# Designing a minibinder for IscX

How can a small protein grip a surface where greasy side chains lie among charged ones? Burying nonpolar groups is favorable, but taking water away from a charge is costly unless a polar partner replaces it. A largely helical site on IscX, an Fe-S assembly protein from Alphaproteobacteria, poses this problem for a 94-residue minibinder.

Target sequence: MGLRWTDIHDIAIELEDAHPDVDIMHVRFTDLWKWVQALDDFDDDPEKSNEKVLEAIQMAWLDERD

Starting binder: SNLSVEEKARELAELVRRYPGLPEEIRSRALLALRVMRTIFPEALEGNEDAEYLFAGEPPPPGAQDEEIARNFRPILHRQFSKLYAAILADAAQ

Predicted structure:
Amino acid sequence: MGLRWTDIHDIAIELEDAHPDVDIMHVRFTDLWKWVQALDDFDDDPEKSNEKVLEAIQMAWLDERD
Amino acid sequence: SNLSVEEKARELAELVRRYPGLPEEIRSRALLALRVMRTIFPEALEGNEDAEYLFAGEPPPPGAQDEEIARNFRPILHRQFSKLYAAILADAAQ
């Protein structure tokens, strides 16, 4: 069983590992959506995402980089 | 210690409203954190005059949230609100 959209802290860790130079504050949500799904252990329905989940992931990613 | 994440959110909202000349990088990050708080813990900012001012014209916050999401996000928001509060006060002291 892999990462799901609700595993926000673990997703943030993997995003920072995969994209250490991305400007997180100005990330396009279409890119964020694609990058989460591209994580090796991501295993959830692409249609379960929404803007609120993506904003949460963005904030968690900012927290991880800090 | 200290303040709850709910109390920190309310104080951050007051600071963002008090200092309209904040650098956009700081202001944008504070508004993102407050918007996430408003989404995940809507009761914390319900009726708060500063949050109502800052988010005027945005859709109302959602109802109940997933308990697991709220539990996982509480420490993240705690850290971010503390950092933003300190950053705003340091900027305002210039």

All structures and effects here are computed, not measured, with each effect resting on how a structure prediction model scores the interface. Every step alters the best design so far, and substitutions carry forward only where stated. Substituted residues belong to the binder, and the partners they contact belong to the target.

## Step 1: Ile76→His and Gln80→Gly

Ile76 rests against target Ala60 and Asp63, while Gln80 touches Met59 and hydrogen-bonds to Asp63 and Asp66. How do histidine and glycine compare?

Prediction: The variant scores far below the start and has no reliable binding pose. Glycine removes the hydrogen-bonding side chain and may loosen the helix, though histidine could share the blame.

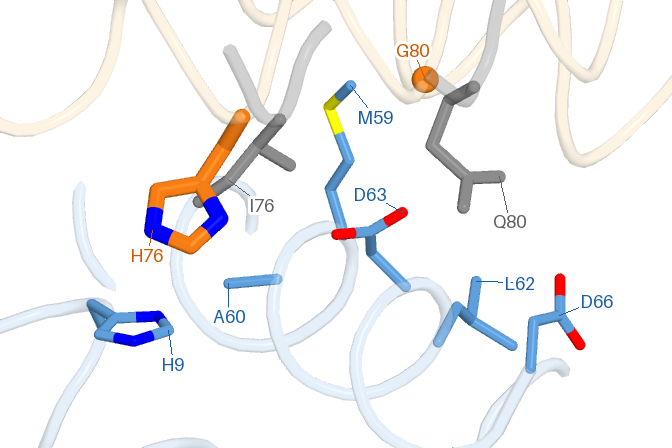
Ile76→His and Gln80→Gly near target Met59, Ala60, Asp63 and Asp66, with old side chains gray, new ones orange and target residues blue. In every panel, a dashed line is a polar contact in that particular model; the text follows the consensus of the predictions, so the two can differ.

## Step 2: Ala33→Thr and Ile69→Val

Ala33 touches target Met59, and Ile69 touches Thr6. What happens when the first grows and the second shrinks?

Prediction: A large loss follows, and the binder's placement is uncertain. A hydroxyl may suit methionine poorly, or valine may fall short of Thr6.

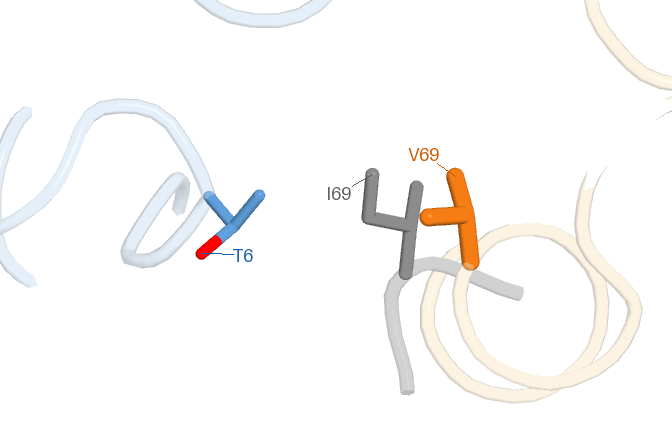
Ile69→Val beside target Thr6.

## Step 3: Ala33→Ser and Arg79→Val

Ala33 meets target Met59, and Arg79 forms a salt bridge with Asp63. What do serine and valine bring?

Prediction: This pair scores far below the start, without a dependable pose. Valine cannot form that bridge and serine adds polarity beside methionine, so either could be responsible.

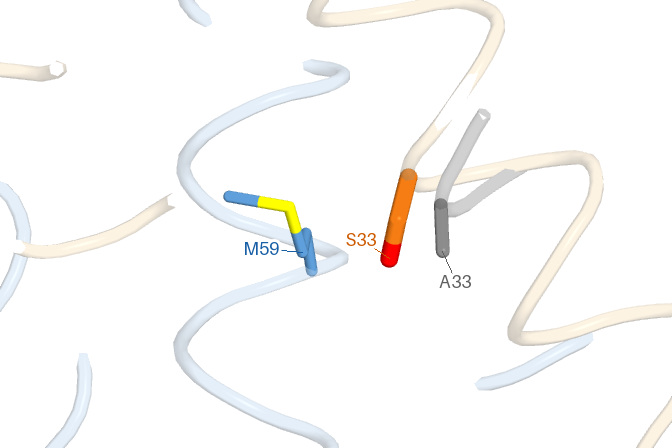
Ala33→Ser beside target Met59.

## Step 4: Arg29→His and Gln80→Tyr

Arg29 lies along target Met25 and Leu62 and pairs with Asp66, while Gln80 hydrogen-bonds to Asp63 and Asp66. How do two rings fare here?

Prediction: The result is a predicted loss, with the docking unresolved. Histidine is shorter and mostly neutral, and tyrosine is bulky, so the polar links to target Asp66 may suffer.

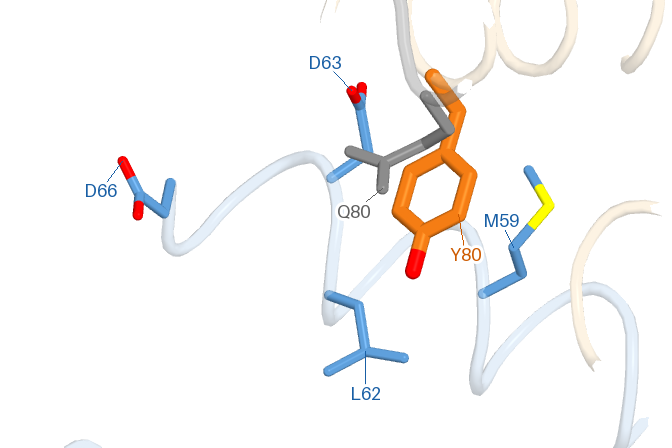
Gln80→Tyr near target Met59, Leu62, Asp63 and Asp66.

## Step 5: Arg29→Phe and Gln80→Lys

Both original residues engage target Asp66. What if position 29 turns aromatic and the positive charge moves to position 80?

Prediction: The design falls far below the start, and no trustworthy pose emerges. Lysine's charge apparently cannot stand in for the arginine and glutamine contacts.

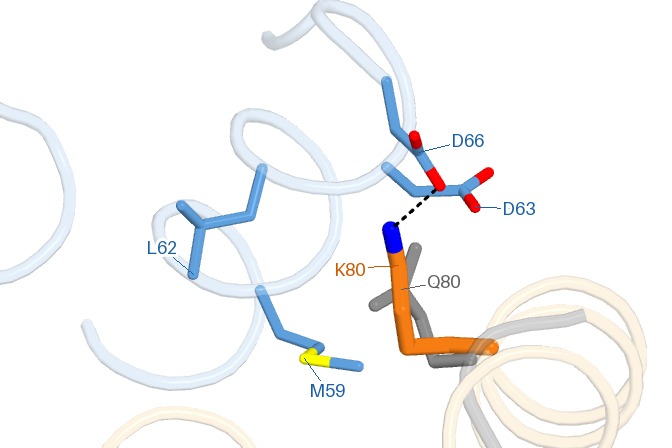
Gln80→Lys near target Met59, Leu62, Asp63 and Asp66.

## Step 6: Ala33→Trp and Tyr85→Arg

Ala33 touches target Met59, whereas Tyr85 has no steady partner. What follows from tryptophan and arginine?

Prediction: The variant scores above the start, and both substitutions carry forward. Trp33 lies against Met59, while Arg85 makes no lasting contact. Binder Ile76 now also reaches Met59, Glu68 touches Thr6, and Thr39 hydrogen-bonds to Glu55. A broad ring plausibly covers methionine better than a methyl group does, although its effect is not isolated.

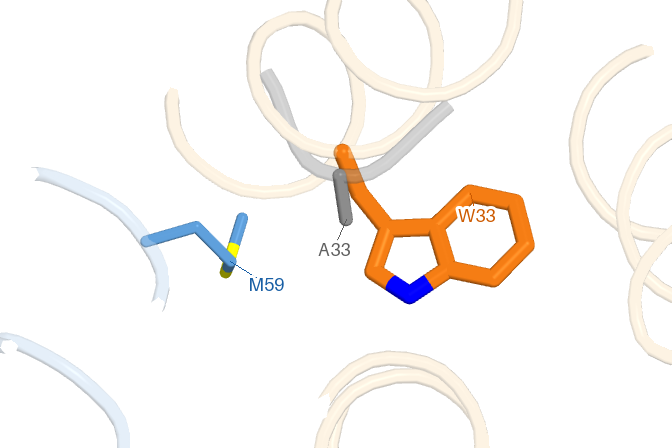
Ala33→Trp beside target Met59.

## Step 7: Leu32→Glu and Arg79→Asn

Leu32 nestles among target Met25, Gln58 and Met59, and Arg79 pairs with Asp63. How do an acid and an amide perform?

Prediction: They score below the best design so far. Glu32 keeps both methionine contacts but loses Gln58, and Asn79 offers Asp63 a neutral hydrogen bond. Placing a charge among methionines and giving up a salt bridge are both likely costs.

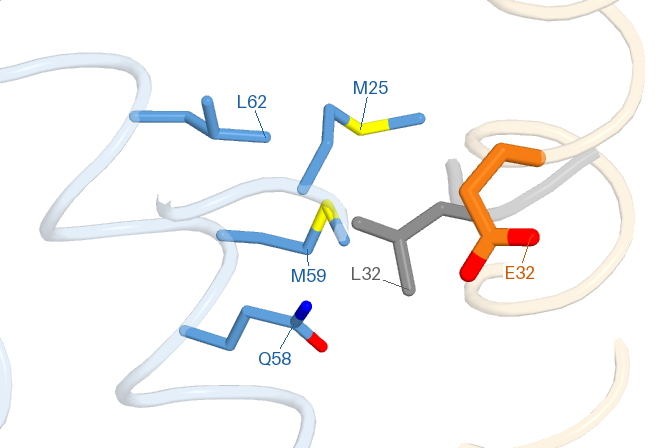
Leu32→Glu near target Met25, Gln58, Met59 and Leu62.

## Step 8: Glu14→Arg and Asp91→Ala

Neither acidic residue contacts the target consistently. Does replacing them matter?

Prediction: There is a predicted gain, and both substitutions are kept. Neither new residue has a steady partner, but binder Glu68 gains a salt bridge to Arg4 and Ile69 reaches Ile8, while Thr39 loses its hydrogen bond to Glu55. Direct contacts do not explain the gain, though a less negative binder may suit this acidic target.

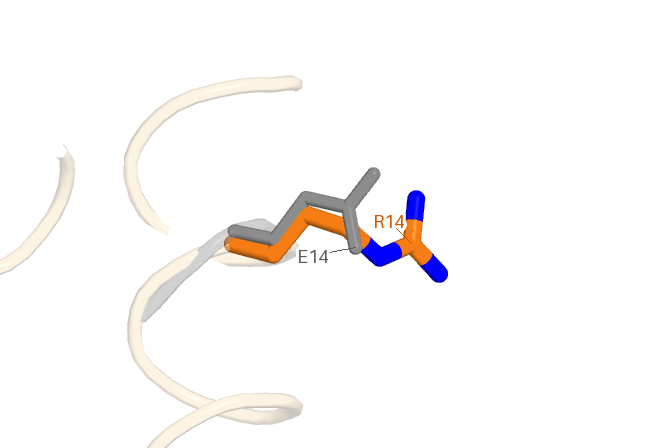
Glu14→Arg, with no target residue close enough to be drawn.

## Step 9: Arg29→Phe and Glu68→Lys

Arg29 pairs with target Asp66. Glu68 pairs with Arg4 and hydrogen-bonds to Thr6, but sits near the like-charged Asp7. What do a ring and a charge reversal do?

Prediction: Together they bring a large predicted loss. Phe29 touches Met25, Met59 and Leu62, and Lys68 pairs with Asp7. These contacts probably cannot repay the loss of the original salt bridges and hydrogen bonding to Thr6.

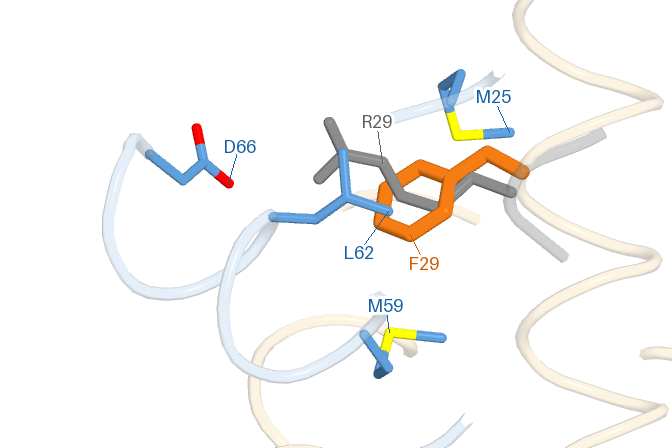
Arg29→Phe near target Met25, Met59, Leu62 and Asp66.

## Step 10: Glu68→Leu and Asn72→His

Glu68 engages target Arg4 and Thr6, while Asn72 hydrogen-bonds to the Thr6 backbone and touches Ile8. How do leucine and histidine compare?

Prediction: The variant lands far below the best design so far. Neither replacement holds a steady contact, and binder Ile69 and Ile76 lose Ile8. The original polar pair may hold this stretch of the target against the binder's helix.

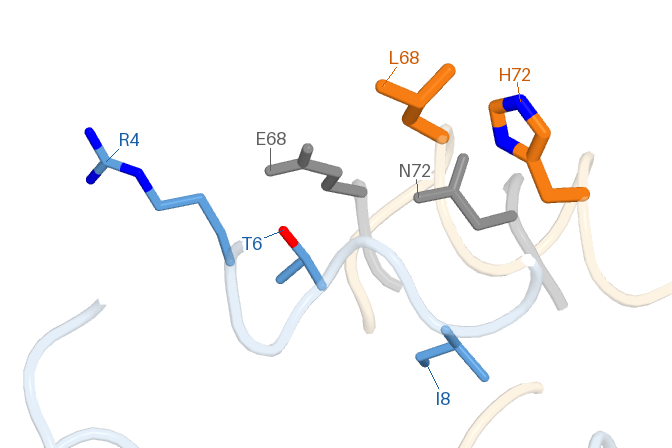
Glu68→Leu and Asn72→His near target Arg4, Thr6 and Ile8.

## Step 11: Arg35→Lys and Glu68→His

Arg35 leans on target Glu55, and Glu68 engages Arg4 and Thr6. What changes with lysine and histidine?

Prediction: A loss is predicted. Lys35 still meets Glu55, but His68 has no stable partner and binder Asn72 loses its hydrogen bond to Thr6. Position 68 is therefore the likelier cause.

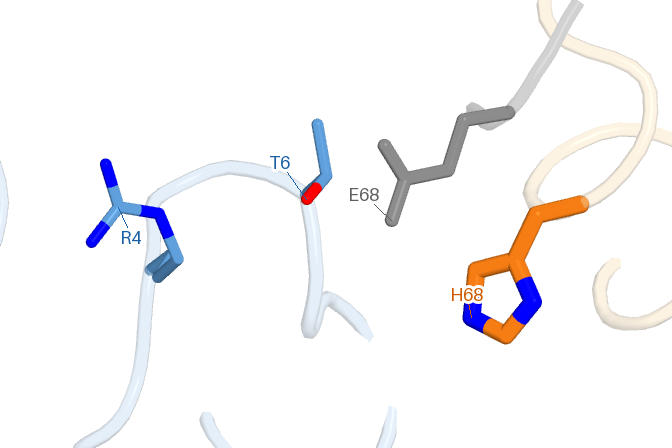
Glu68→His near target Arg4 and Thr6.

## Step 12: Ile40→Phe and Gln80→Arg

Ile40 only grazes target Ala56, and Gln80 hydrogen-bonds to Asp63 and Asp66. What do larger side chains do?

Prediction: This design scores below the best so far. Phe40 reaches Lys52 and Ala56, and Arg80 forms salt bridges with both aspartates but lacks glutamine's Met59 contact. Binder Arg29 loses Leu62 and Glu68 loses Thr6, suggesting that the added bulk shifts the fit elsewhere.

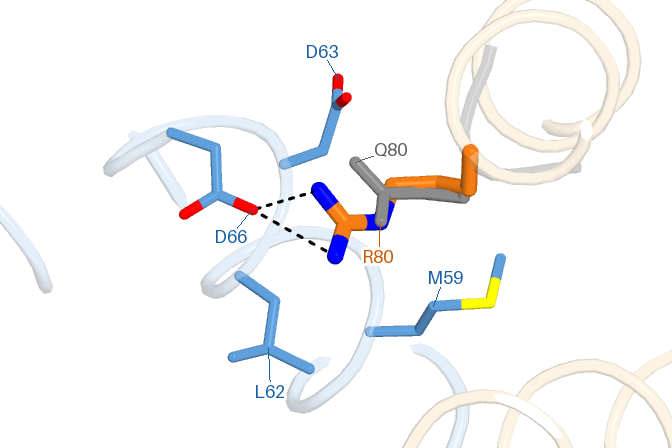
Gln80→Arg near target Met59, Leu62, Asp63 and Asp66.

## Step 13: Ser28→Tyr and Gln80→Arg

Ser28 just brushes target Met25, while Gln80 links Asp63 and Asp66. How does arginine fare alongside tyrosine?

Prediction: The predicted loss is large, and the pose is too uncertain for contacts to explain it. Tyrosine may crowd Met25, adding to any cost from arginine.

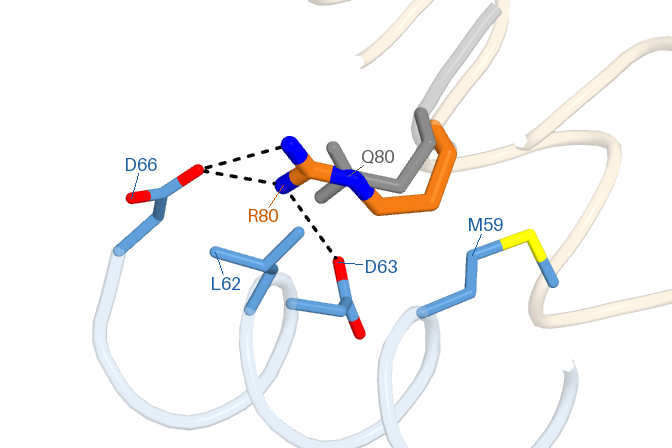
Gln80→Arg beside target Met59, Leu62, Asp63 and Asp66.

## Step 14: Leu32→Met and Asp66→Gln

Leu32 contacts target Met25, Glu55, Gln58 and Met59. The binder's own Asp66, in a loop, skims Thr6. What do these chemically modest substitutions do?

Prediction: They score far below the best design so far. Met32 trades Glu55 for Leu62, and Gln66 has no regular partner. Binder Glu68 loses its bridge to Arg4 and Ile69 loses Ile8, so the loop change may unsettle its neighbors, though Met32 could also contribute.

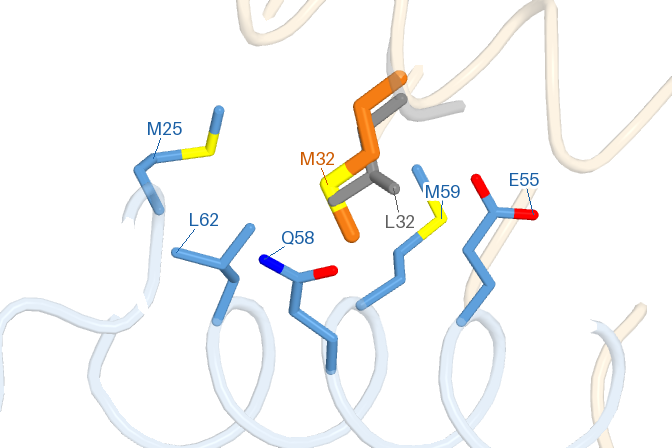
Leu32→Met among target Met25, Glu55, Gln58, Met59 and Leu62.

## Step 15: Arg29→Leu and Gln80→Leu

Arg29 and Gln80 each touch a target methionine and bond to target Asp66. What if both become purely nonpolar?

Prediction: A large loss results, with no convincing placement. Leucine side chains cannot hydrogen-bond, which probably leaves the target's aspartates short of partners.

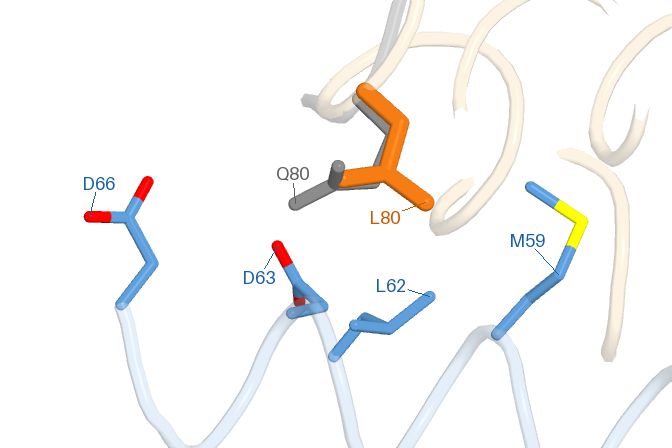
Gln80→Leu near target Met59, Leu62, Asp63 and Asp66.

## Step 16: Arg29→Ile and Gln80→Arg

Arg29 spans target Met25, Leu62 and Asp66, and Gln80 spans Met59, Asp63 and Asp66. What happens when the arginine changes places?

Prediction: The variant scores far below the best design so far. Arg80 pairs with both aspartates, but Ile29 retains only Met25, and binder Glu68 loses its bridge to Arg4. The position of the charge, and the packing around it, seem to matter.

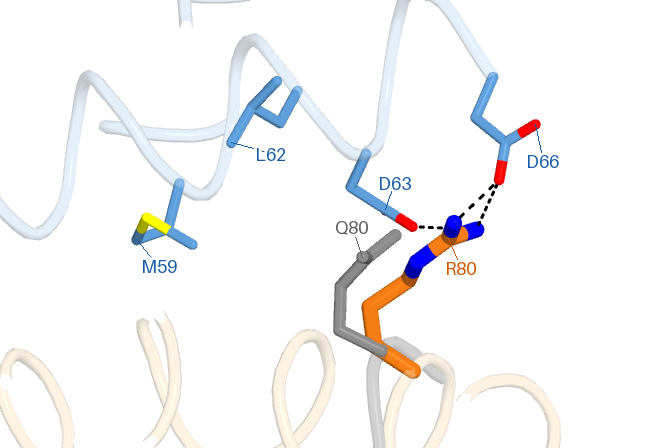
Gln80→Arg with target Met59, Leu62, Asp63 and Asp66.

## Step 17: Thr39→Glu and Phe73→Leu

Thr39 touches target Lys52, and Phe73 sits against Ile8, Ala56 and Met59. How do an acid and a smaller hydrophobic residue fare?

Prediction: A large gain is predicted, and both substitutions are kept. Glu39 touches Lys52 but lies near the like-charged Glu51 and Glu55, while Leu73 keeps Ile8 and Ala56 and gives up Met59. These contacts do not readily explain the gain. Leucine may let the helices settle closer, but neither substitution is tested alone.

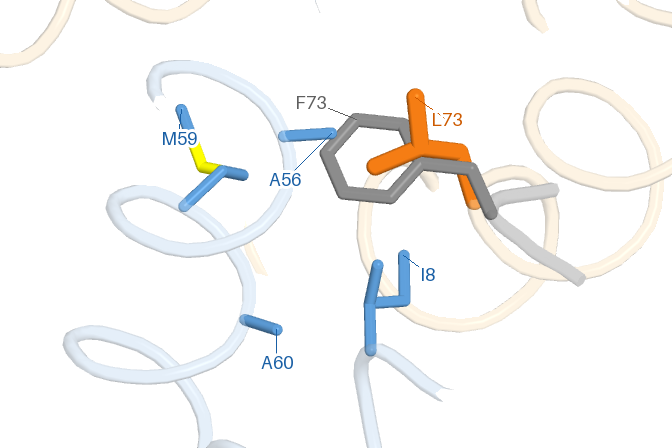
Phe73→Leu near target Ile8, Ala56, Met59 and Ala60.

## The resulting design

The best design overall carries Glu14→Arg, Ala33→Trp, Thr39→Glu, Phe73→Leu, Tyr85→Arg and Asp91→Ala. It scores far above the start, and its interface is predicted with confidence.

Final binder: SNLSVEEKARELARLVRRYPGLPEEIRSRALLWLRVMREIFPEALEGNEDAEYLFAGEPPPPGAQDEEIARNLRPILHRQFSKLRAAILAAAAQ

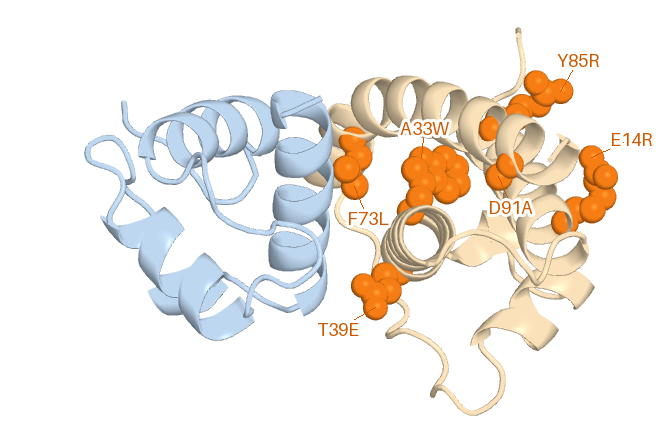
The final complex, with the target pale blue, the binder pale orange and side chains that differ from the start as orange spheres.

## What IscX wants from a binder

The predictions favor a nonpolar center built from the binder's second and fourth helices. Leu32, Trp33 and Ile76 surround target Met59, Leu73 meets Ile8 and Ala56, and Ile69 meets Thr6 and Val53.

Around that center, they favor polar side chains of the proper reach. At one edge, binder Arg29 and Arg79 pair with target Asp66 and Asp63 respectively, and the amide of Gln80 hydrogen-bonds to both. At the other, binder Glu68 and Asn72 hydrogen-bond to target Thr6. Fewer acids away from the interface may also help.

Because substitutions come in pairs, advice on single positions is inferred. The predictions disfavor designs that replace binder Arg29, Glu68, Arg79 or Gln80, put a charge at position 32, or put a small hydroxyl side chain at 33. They also caution against adding a salt bridge at the expense of existing packing and hydrogen bonds.